# Mutating a nanobody against a DUF6966 domain-containing protein

The target is a DUF6966 domain-containing protein from Alphaproteobacteria.

Target sequence: MLHPDVAELLEALRGLERLLFEQGINTWAARLKQAADNIEKSDAYGLQQFLSMFGGMGSLNDLILSQDGKLPIEENEQLNSLRSKAWSLANNLRREIL

Starting nanobody, numbered sequentially along the chain: ELQLVESGGGLVQAGGSLTVSCAASGRTGSISQMGWSRQAPGKERELVAVIQRSGGPNYADTVKGRFTISRDNAKNTLYLQMNSLKPEDTAMYYCAAWVLGPGESSYWGQGTQVTVSG

Computed backbone of the complex, before any changes:
């Protein structure tokens, strides 16, 4: 039985993974997939994997999508929405578990 | 809540320069990125410049080399210096901020009009 917040986090992480893969940002997409897979099998390490992407590592939060000389507004809005939602849920879950 | 208020728009001759500003207030500590979009009548809104919290700018090709985005994190103010203005730059310019945390992930201002004549 999956906690509603865990299910919601997984949905956001899978959305991020798909978006970044579609944008050709494969290294970030693979890292997001790995963290999501761990969270899905109830491995709390997945939370630490995801949250580590935000601090000290040319962070996921610094990512801006650009394509063909444009800054695609819809895709960057989607990135921002999913990133913020996943970050909030992961932090709340980490506080509850750790 | 986060509020964004643009200012500095106006009428300018082609080839001229103008700086628009955006003042942010409220939960400004959550801001990760800020940017400018523009929309001309009858056209789709386009994102012309974004700046990361670290200060790294990104530009659409249509403005690269002519526009400079900058932010003053101490004042929570975003700037867009526009040089070599063309009639095609005529638009309503909207400030944007993207945040981490619960609630809304993006905020937009009311816009400031830039009109380039000649």
């Amino acid at each position: 039985m999956l906690h509603p917040d865990v299910a919601e986090l997984l949905e956001a992480l899978r959305g991020l993974e798909r978006l970044l893969f579609e944008q050709g940002i494969n290294t970030w997409a693979a890292r997001l997939k790995q963290a999501a897979d761990n969270i899905e099998k109830s491995d709390a390490y997945g939370l630490q994997q995801f949250l580590s992407m935000f601090g000290g590592m040319g962070s996921l939060n610094d990512l801006i999508l650009s394509q063909d000389g444009k800054l695609p507004i819809e895709e960057n809005e989607q990135l921002n929405s999913l990133r913020s939602k996943a970050w909030s849920l992961a932090n709340n879950l980490r506080r509850e578990i750790l | 809540e986060l509020q964004l208020v643009e200012s500095g728009g106006g009428l300018v001759q082609a080839g001229g320069s103008l700086t628009v500003s955006c003042a942010a207030s409220g939960r400004t500590g959550s801001i990760s990125q800020m940017g400018w979009s523009r929309q001309a009548p009858g056209k789709e809104r386009e994102l012309v410049a974004v700046i990361q919290r670290s200060g790294g700018p990104n530009y659409a090709d249509t403005v690269k080399g002519r526009f400079t985005i900058s932010r003053d994190n101490a004042k929570n103010t975003l700037y867009l210096q526009m040089n070599s203005l063309k009639p095609e730059d005529t638009a309503m310019y909207y400030c944007a901020a993207w945040v981490l945390g619960p609630g809304e992930s993006s905020y937009w201002g009311q816009g400031t009009q830039v009109t380039v004549s000649g």

All structures and binding effects described here are computed predictions, not measurements.

## P102S

The predicted consequence of P102S for complex formation is essentially nil. In the binder's CDR3, Pro102 only grazes target Ser88, whereas serine hydrogen-bonds to it through the backbone. The new bond brings no evident benefit, and the starting design remains the incumbent, the best design so far.

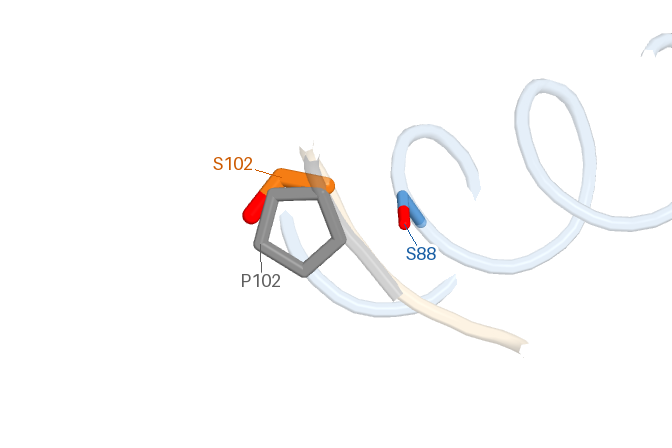
P102S beside target Ser88, with the old side chain gray, the new one orange and target residues blue. The close-ups each come from a single predicted structure, whose polar contacts are dashed; the text goes by what most predictions agree on, which may be fewer bonds.

## S32Y + Q52K + S105Q

With S32Y + Q52K + S105Q, predicted binding comes out weaker than for the incumbent. In CDR1, Tyr32 replaces a marginal contact with packing against target Asn61 and hydrogen bonds to target Asn80 and Arg83. In CDR3, Gln105 settles against target Ser81 and Ser84. However, Lys52 in CDR2 loses glutamine's bond to the backbone of target Asp62, and binder Leu100 and Trp108 lose packing. No single mutation can be blamed.

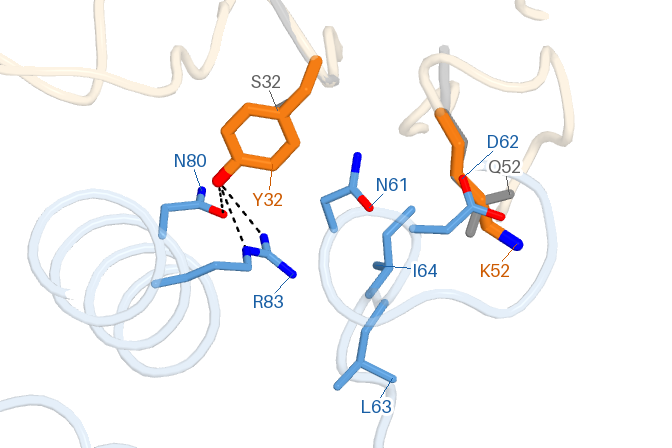
Q52K and S32Y near target Asn61, Asp62, Asn80 and Arg83.

## L100F

Per the model, L100F probably lowers affinity. Like leucine, phenylalanine at this CDR3 position lies against target Phe54, Asn61, Arg83, Ser84 and Trp87. Binder Gln33, Gly101 and Trp108 lose contacts, however, suggesting that the larger ring fits only by shifting the rest of the binder.

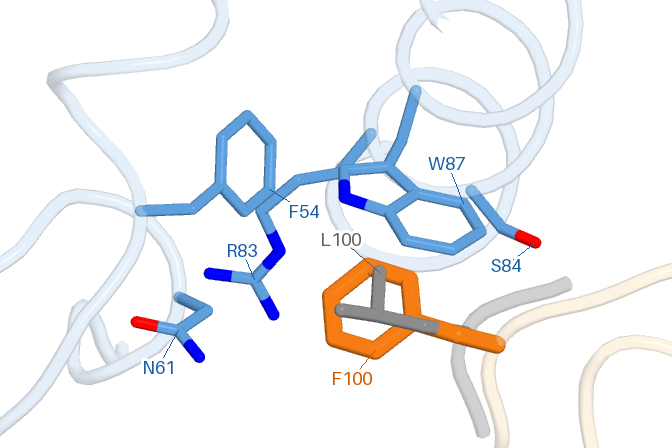
L100F among target Phe54, Asn61, Arg83, Ser84 and Trp87.

## Q33K + S54R + L100K

Note that Q33K + S54R + L100K is expected to weaken the complex greatly. The variant cannot be placed reliably, so its contacts are unknown. In the incumbent, CDR1's Gln33 bonds to the backbone of target Asn61 and Leu63, and CDR2's Ser54 skims target Asp62. Disrupting those bonds, or putting a charge in the partly aromatic site of binder Leu100, could be costly.

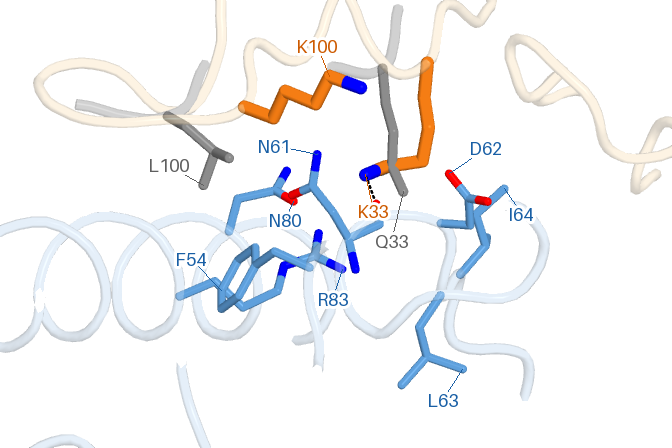
Q33K and L100K with target Phe54, Asn61, Leu63 and Arg83.

## S106R

For complex formation, S106R means a large predicted loss. CDR3's Ser106 hydrogen-bonds to Glu77 on a target helix, and arginine makes a salt bridge instead. Yet binder Trp98 loses its own bond to that glutamate, and binder Val99 its backbone bond to target Ser84. The long side chain seems to unsettle its neighbors despite its complementary charge.

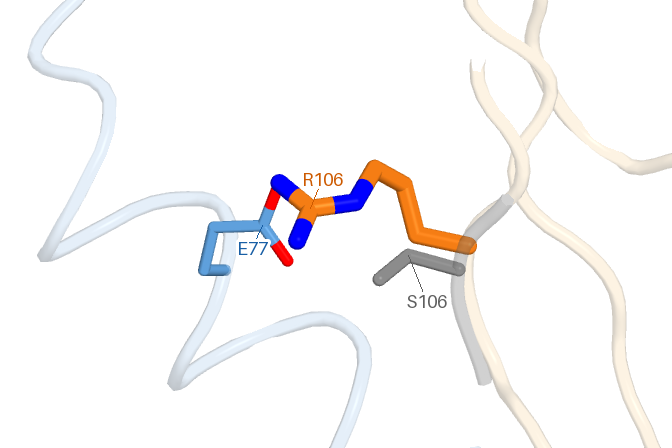
S106R beside target Glu77.

## S106A

With S106A, computed binding is far weaker than for the incumbent. Alanine lacks the hydroxyl that bonds to target Glu77, and binder Trp98 again loses its bond there. Taken with arginine, this suggests that the position needs both small size and a hydrogen-bond donor.

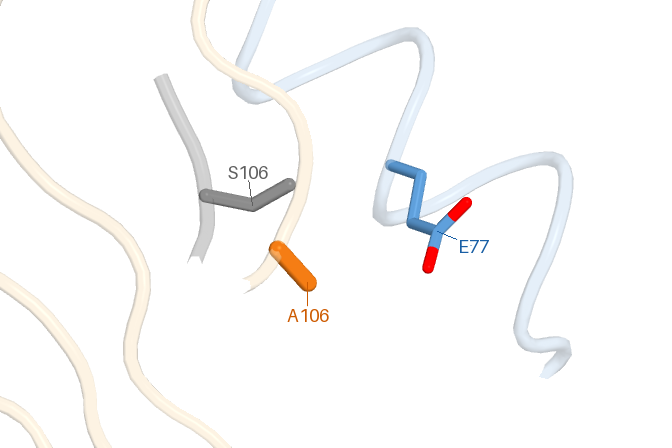
S106A beside target Glu77.

## P102A

According to the model, P102A probably does not alter affinity. Alanine gains the same backbone bond to target Ser88 as serine, while binder Leu100 slips away from target Asn61. Position 102 appears tolerant of small residues.

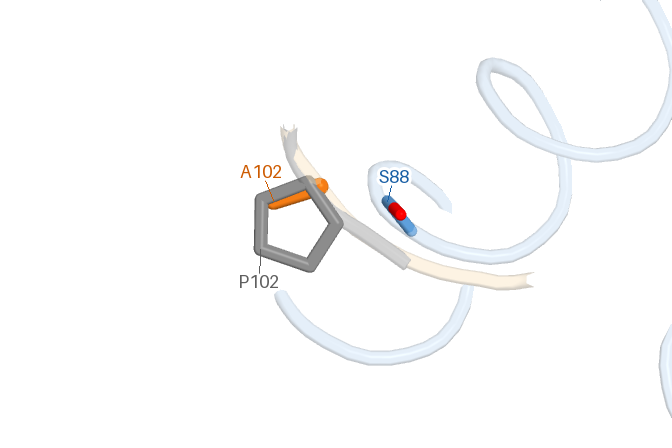
P102A beside target Ser88.

## Q52T + G56R + N58V

Q52T + G56R + N58V is expected to strengthen the complex, and this variant becomes the incumbent. All three mutations lie in CDR2. Where glycine has no steady contact, binder Arg56 rests against target Met57 and engages target Asp62 through a salt bridge and a bond to its backbone. Binder Thr52 bonds to the aspartate's side chain instead of its backbone, and binder Val58 gives target Ile64 a nonpolar partner. Each is chemically plausible, but their contributions cannot be separated.

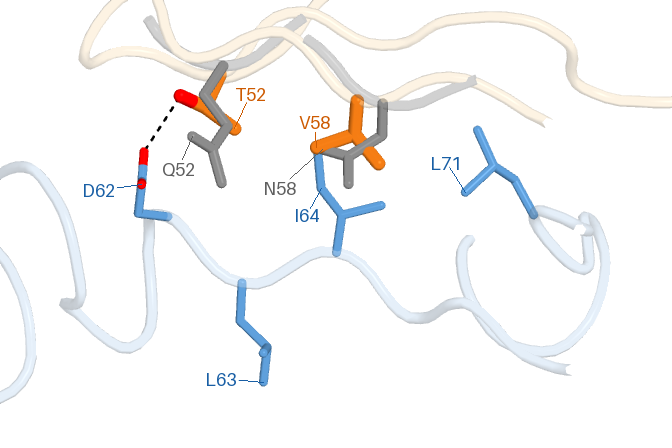
Q52T and N58V near target Asp62, Leu63, Ile64 and Leu71.

## S32N

The modelled consequence of S32N for complex formation is a gain, and the mutation is carried forward. CDR1's Ser32 scarcely reaches target Asn61, whereas asparagine hydrogen-bonds to both its backbone and its side chain. The slightly longer amide, which can both donate and accept, apparently suits this gap.

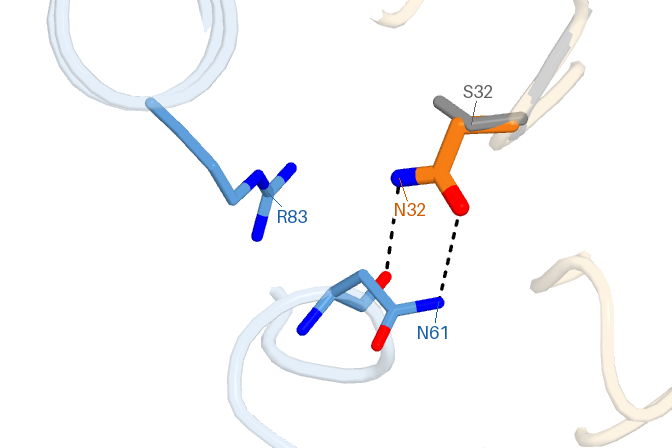
S32N near target Asn61 and Arg83.

## N32D + T52A + S54G

With N32D + T52A + S54G, predicted binding about equals that of the incumbent, which stays. Binder Asp32 still bonds to the side chain of target Asn61, though not its backbone. Binder Ala52 and Gly54 give up hydrogen bonds to target Asp62, along with some packing. The contacts do not explain why these losses cost so little.

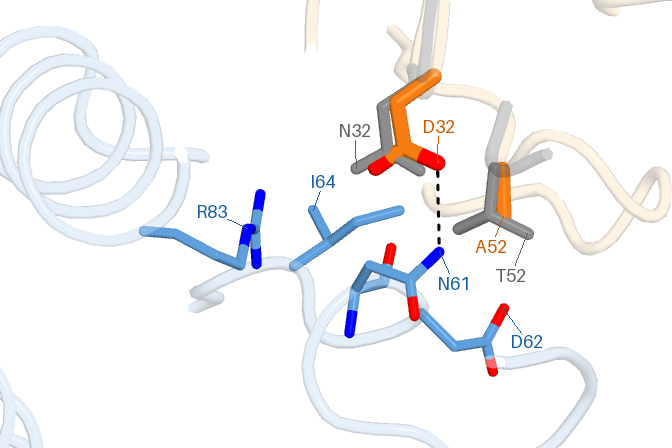
N32D and T52A near target Asn61, Asp62, Ile64 and Arg83.

## N32R + W98Y + L100I

Per the model, N32R + W98Y + L100I probably lowers affinity sharply. Binder Arg32 loses the hydrogen bonds to target Asn61, and binder Ile100 loses contact with target Arg83. Neither Tyr98 nor Ser106 of the binder now bonds to target Glu77. New backbone bonds from CDR3 to target Asn80 evidently fail to compensate.

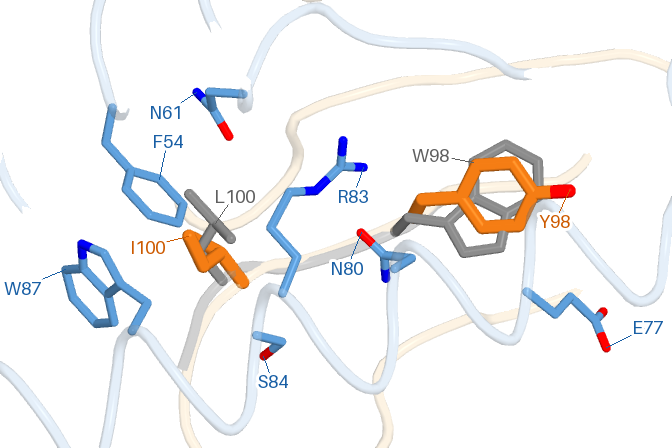
L100I and W98Y near target Phe54, Glu77, Asn80, Arg83 and Trp87.

## Q33N + V50L + S106K

Note that Q33N + V50L + S106K is expected to weaken the complex severely. Binder Asn33, shorter than glutamine, misses the backbone bonds to target Asn61 and Leu63, although Leu50 in CDR2 adds contact with target Leu71. Binder Lys106 repeats arginine's pattern: a salt bridge to target Glu77 forms while the bond from binder Trp98 disappears.

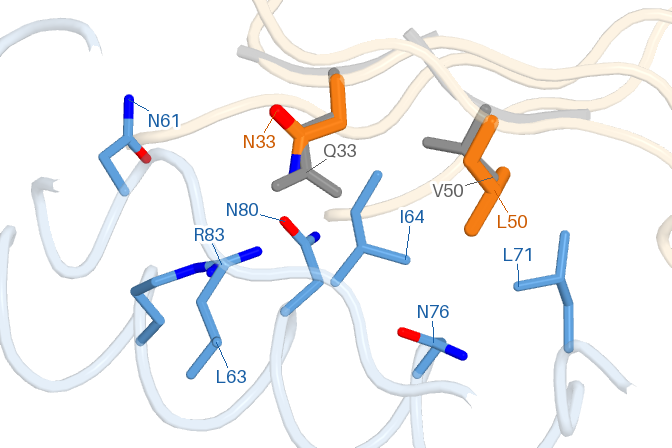
Q33N and V50L near target Asn61, Leu63, Ile64 and Leu71.

## R53N + V99T + E104K

For complex formation, R53N + V99T + E104K brings a predicted gain, giving a new incumbent. In CDR2, Arg53 only brushes the target, but Asn53 nestles against target Asn61 and bonds to the backbone of target Gly55 and Asp62. In CDR3, Thr99 keeps the backbone bond to target Ser84, and position 104 has no steady contact before or after. The contacts point to R53N, though it is not tested alone.

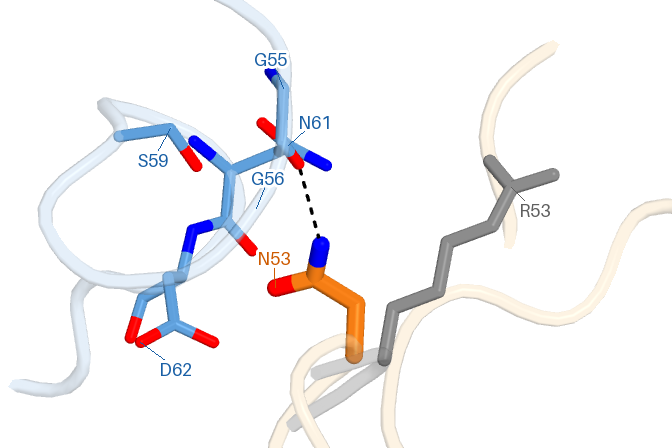
R53N near target Gly55, Asn61 and Asp62.

## R56N + P57T + G101S

With R56N + P57T + G101S, computed binding comes out about level, so the incumbent stands. Binder Asn56 replaces the salt bridge to target Asp62 with a hydrogen bond, and neighboring position 57 still makes no steady contact. Binder Ser101 preserves glycine's backbone bonds to target Ser84 and Ser88. The salt bridge therefore seems dispensable here.

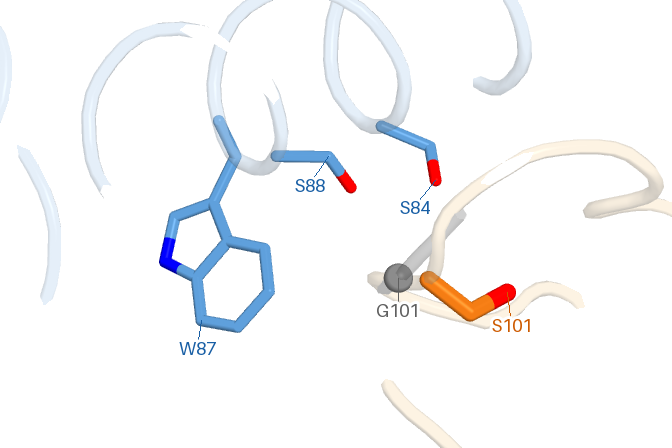
G101S near target Ser84, Trp87 and Ser88.

## N53Y + G101Y + S106A

The model indicates that N53Y + G101Y + S106A probably lowers affinity. Binder Tyr53 leans on target Gly55 without bonding to it, binder Tyr101 loses the bond to target Ser88, and binder Ala106 loses the one to target Glu77. The drop is milder than for S106A alone in the starting design, which the contacts do not explain.

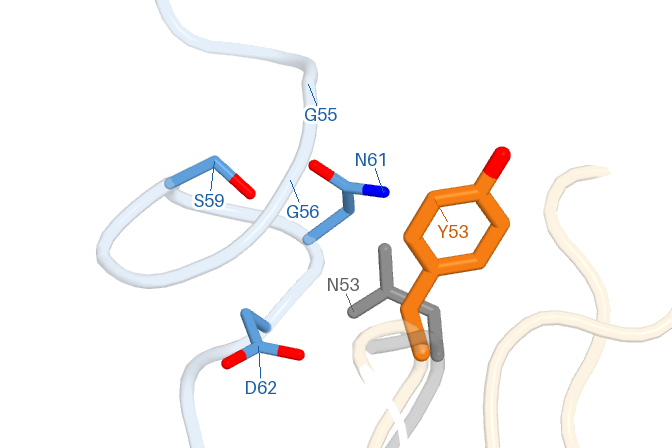
N53Y near target Gly55, Asn61 and Asp62.

## G29S + P57T + T99V

G29S + P57T + T99V is expected to leave the complex about as stable, and is not kept. Binder positions 29 and 57 make no steady contact either way. Binder position 99 bonds to target Ser84 through its backbone, which valine supplies equally well. Binder Asn53 loses its bond to target Gly55 without evident penalty.

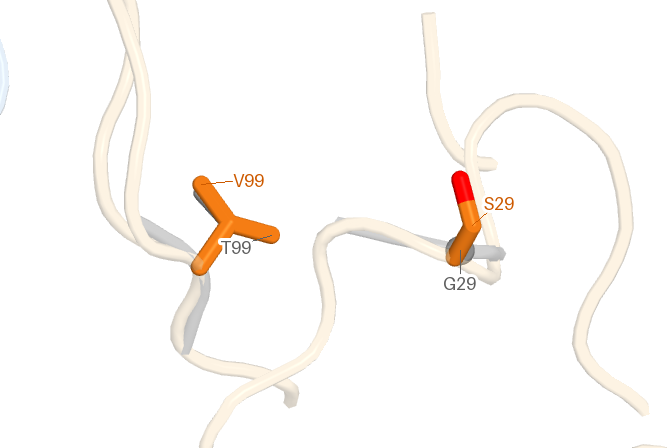
T99V and G29S, with no target residue close enough to be drawn.

## T52Q + N53R + T99V

The predicted consequence of T52Q + N53R + T99V for complex formation is a loss. All three restore starting residues. Binder Gln52 returns to the backbone of target Asp62, and binder Arg53 abandons asparagine's bonds to the target loop. Since T99V is tolerated in the preceding variant, the CDR2 reversions are the likelier cause.

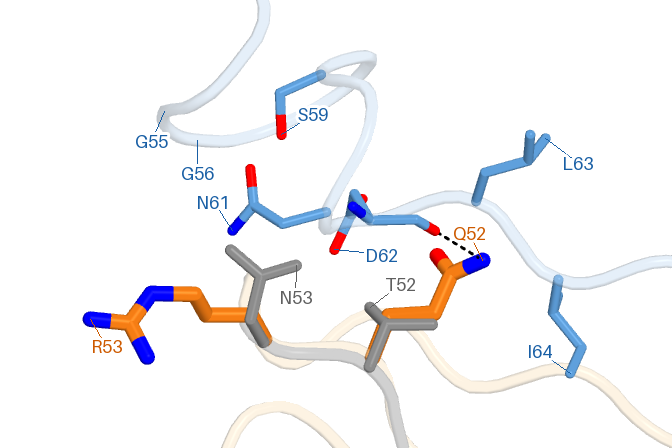
N53R and T52Q near target Gly55, Asn61, Asp62 and Ile64.

## V50F + S54Y + R56I

With V50F + S54Y + R56I, modelled binding is far weaker than for the incumbent. Binder Phe50 extends to target Leu71, and binder Tyr54 bonds to the backbone of target Gly56. However, binder positions 54 and 56 both lose their polar bonds to target Asp62. Added nonpolar bulk seems a poor substitute around a charged carboxylate.

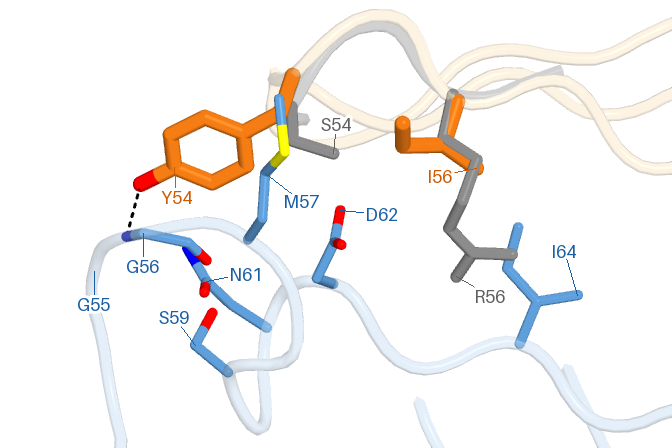
S54Y and R56I near target Gly56, Met57 and Asp62.

## S30I

Per the model, S30I probably leaves affinity unchanged, and the incumbent stays. CDR1's Ser30 has no steady contact, while isoleucine lies against target Trp87. A new hydrophobic contact need not improve a design.

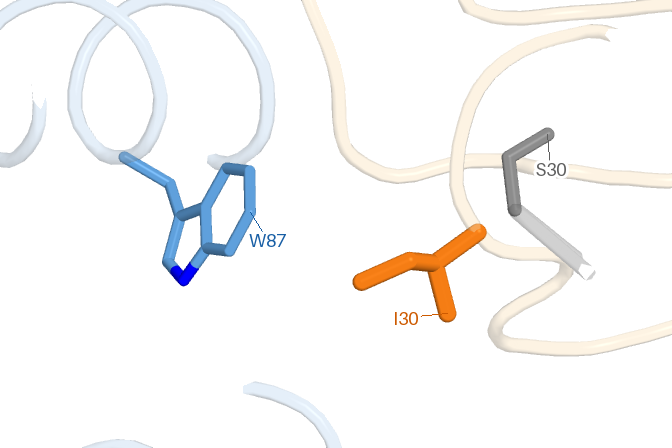
S30I beside target Trp87.

## The final design

The best design carries S32N + Q52T + R53N + G56R + N58V + V99T + E104K. It is predicted to bind far better than the starting nanobody, and its interface is modelled with confidence.

Final sequence: ELQLVESGGGLVQAGGSLTVSCAASGRTGSINQMGWSRQAPGKERELVAVITNSGRPVYADTVKGRFTISRDNAKNTLYLQMNSLKPEDTAMYYCAAWTLGPGKSSYWGQGTQVTVSG

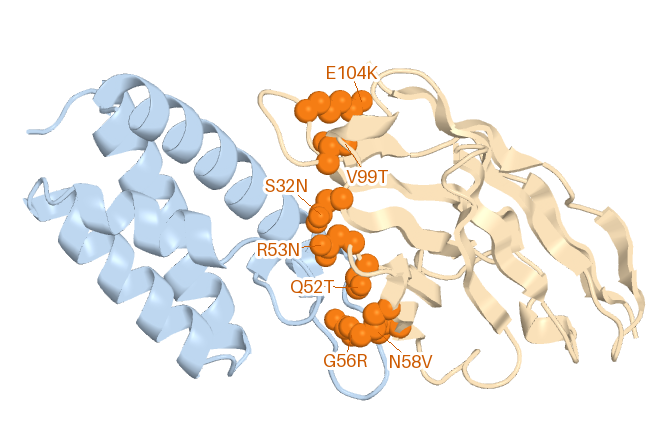
The whole final complex, with the target pale blue, the binder pale orange and side chains that differ from the start as orange spheres.

## What this target wants

Around target Asn61 and Asp62, the predictions favor hydrogen-bonding side chains of the right length. In CDR1 these are Asn32 and Gln33, which reach the target backbone. In CDR2, Thr52, Asn53, Ser54 and Arg56 surround the aspartate, although not every bond is required. Nearby, binder Val50 and Val58 cover target Ile64, and framework Leu47 meets target Leu71 and Ile73.

Along the target helix, the predictions favor keeping binder Trp98 and Ser106 as donors to target Glu77, and binder Leu100 against target Phe54 and Trp87. Binder positions 99 and 101 bond through the backbone and tolerate modest substitutions.

The predictions disfavor lengthening binder Ser106 into a cation or removing its hydroxyl, replacing binder Leu100, and loading CDR2 with bulky hydrophobic residues. Variants that replace binder Gln33 also fare badly, though always alongside other mutations. Any new contact should be weighed against those it displaces.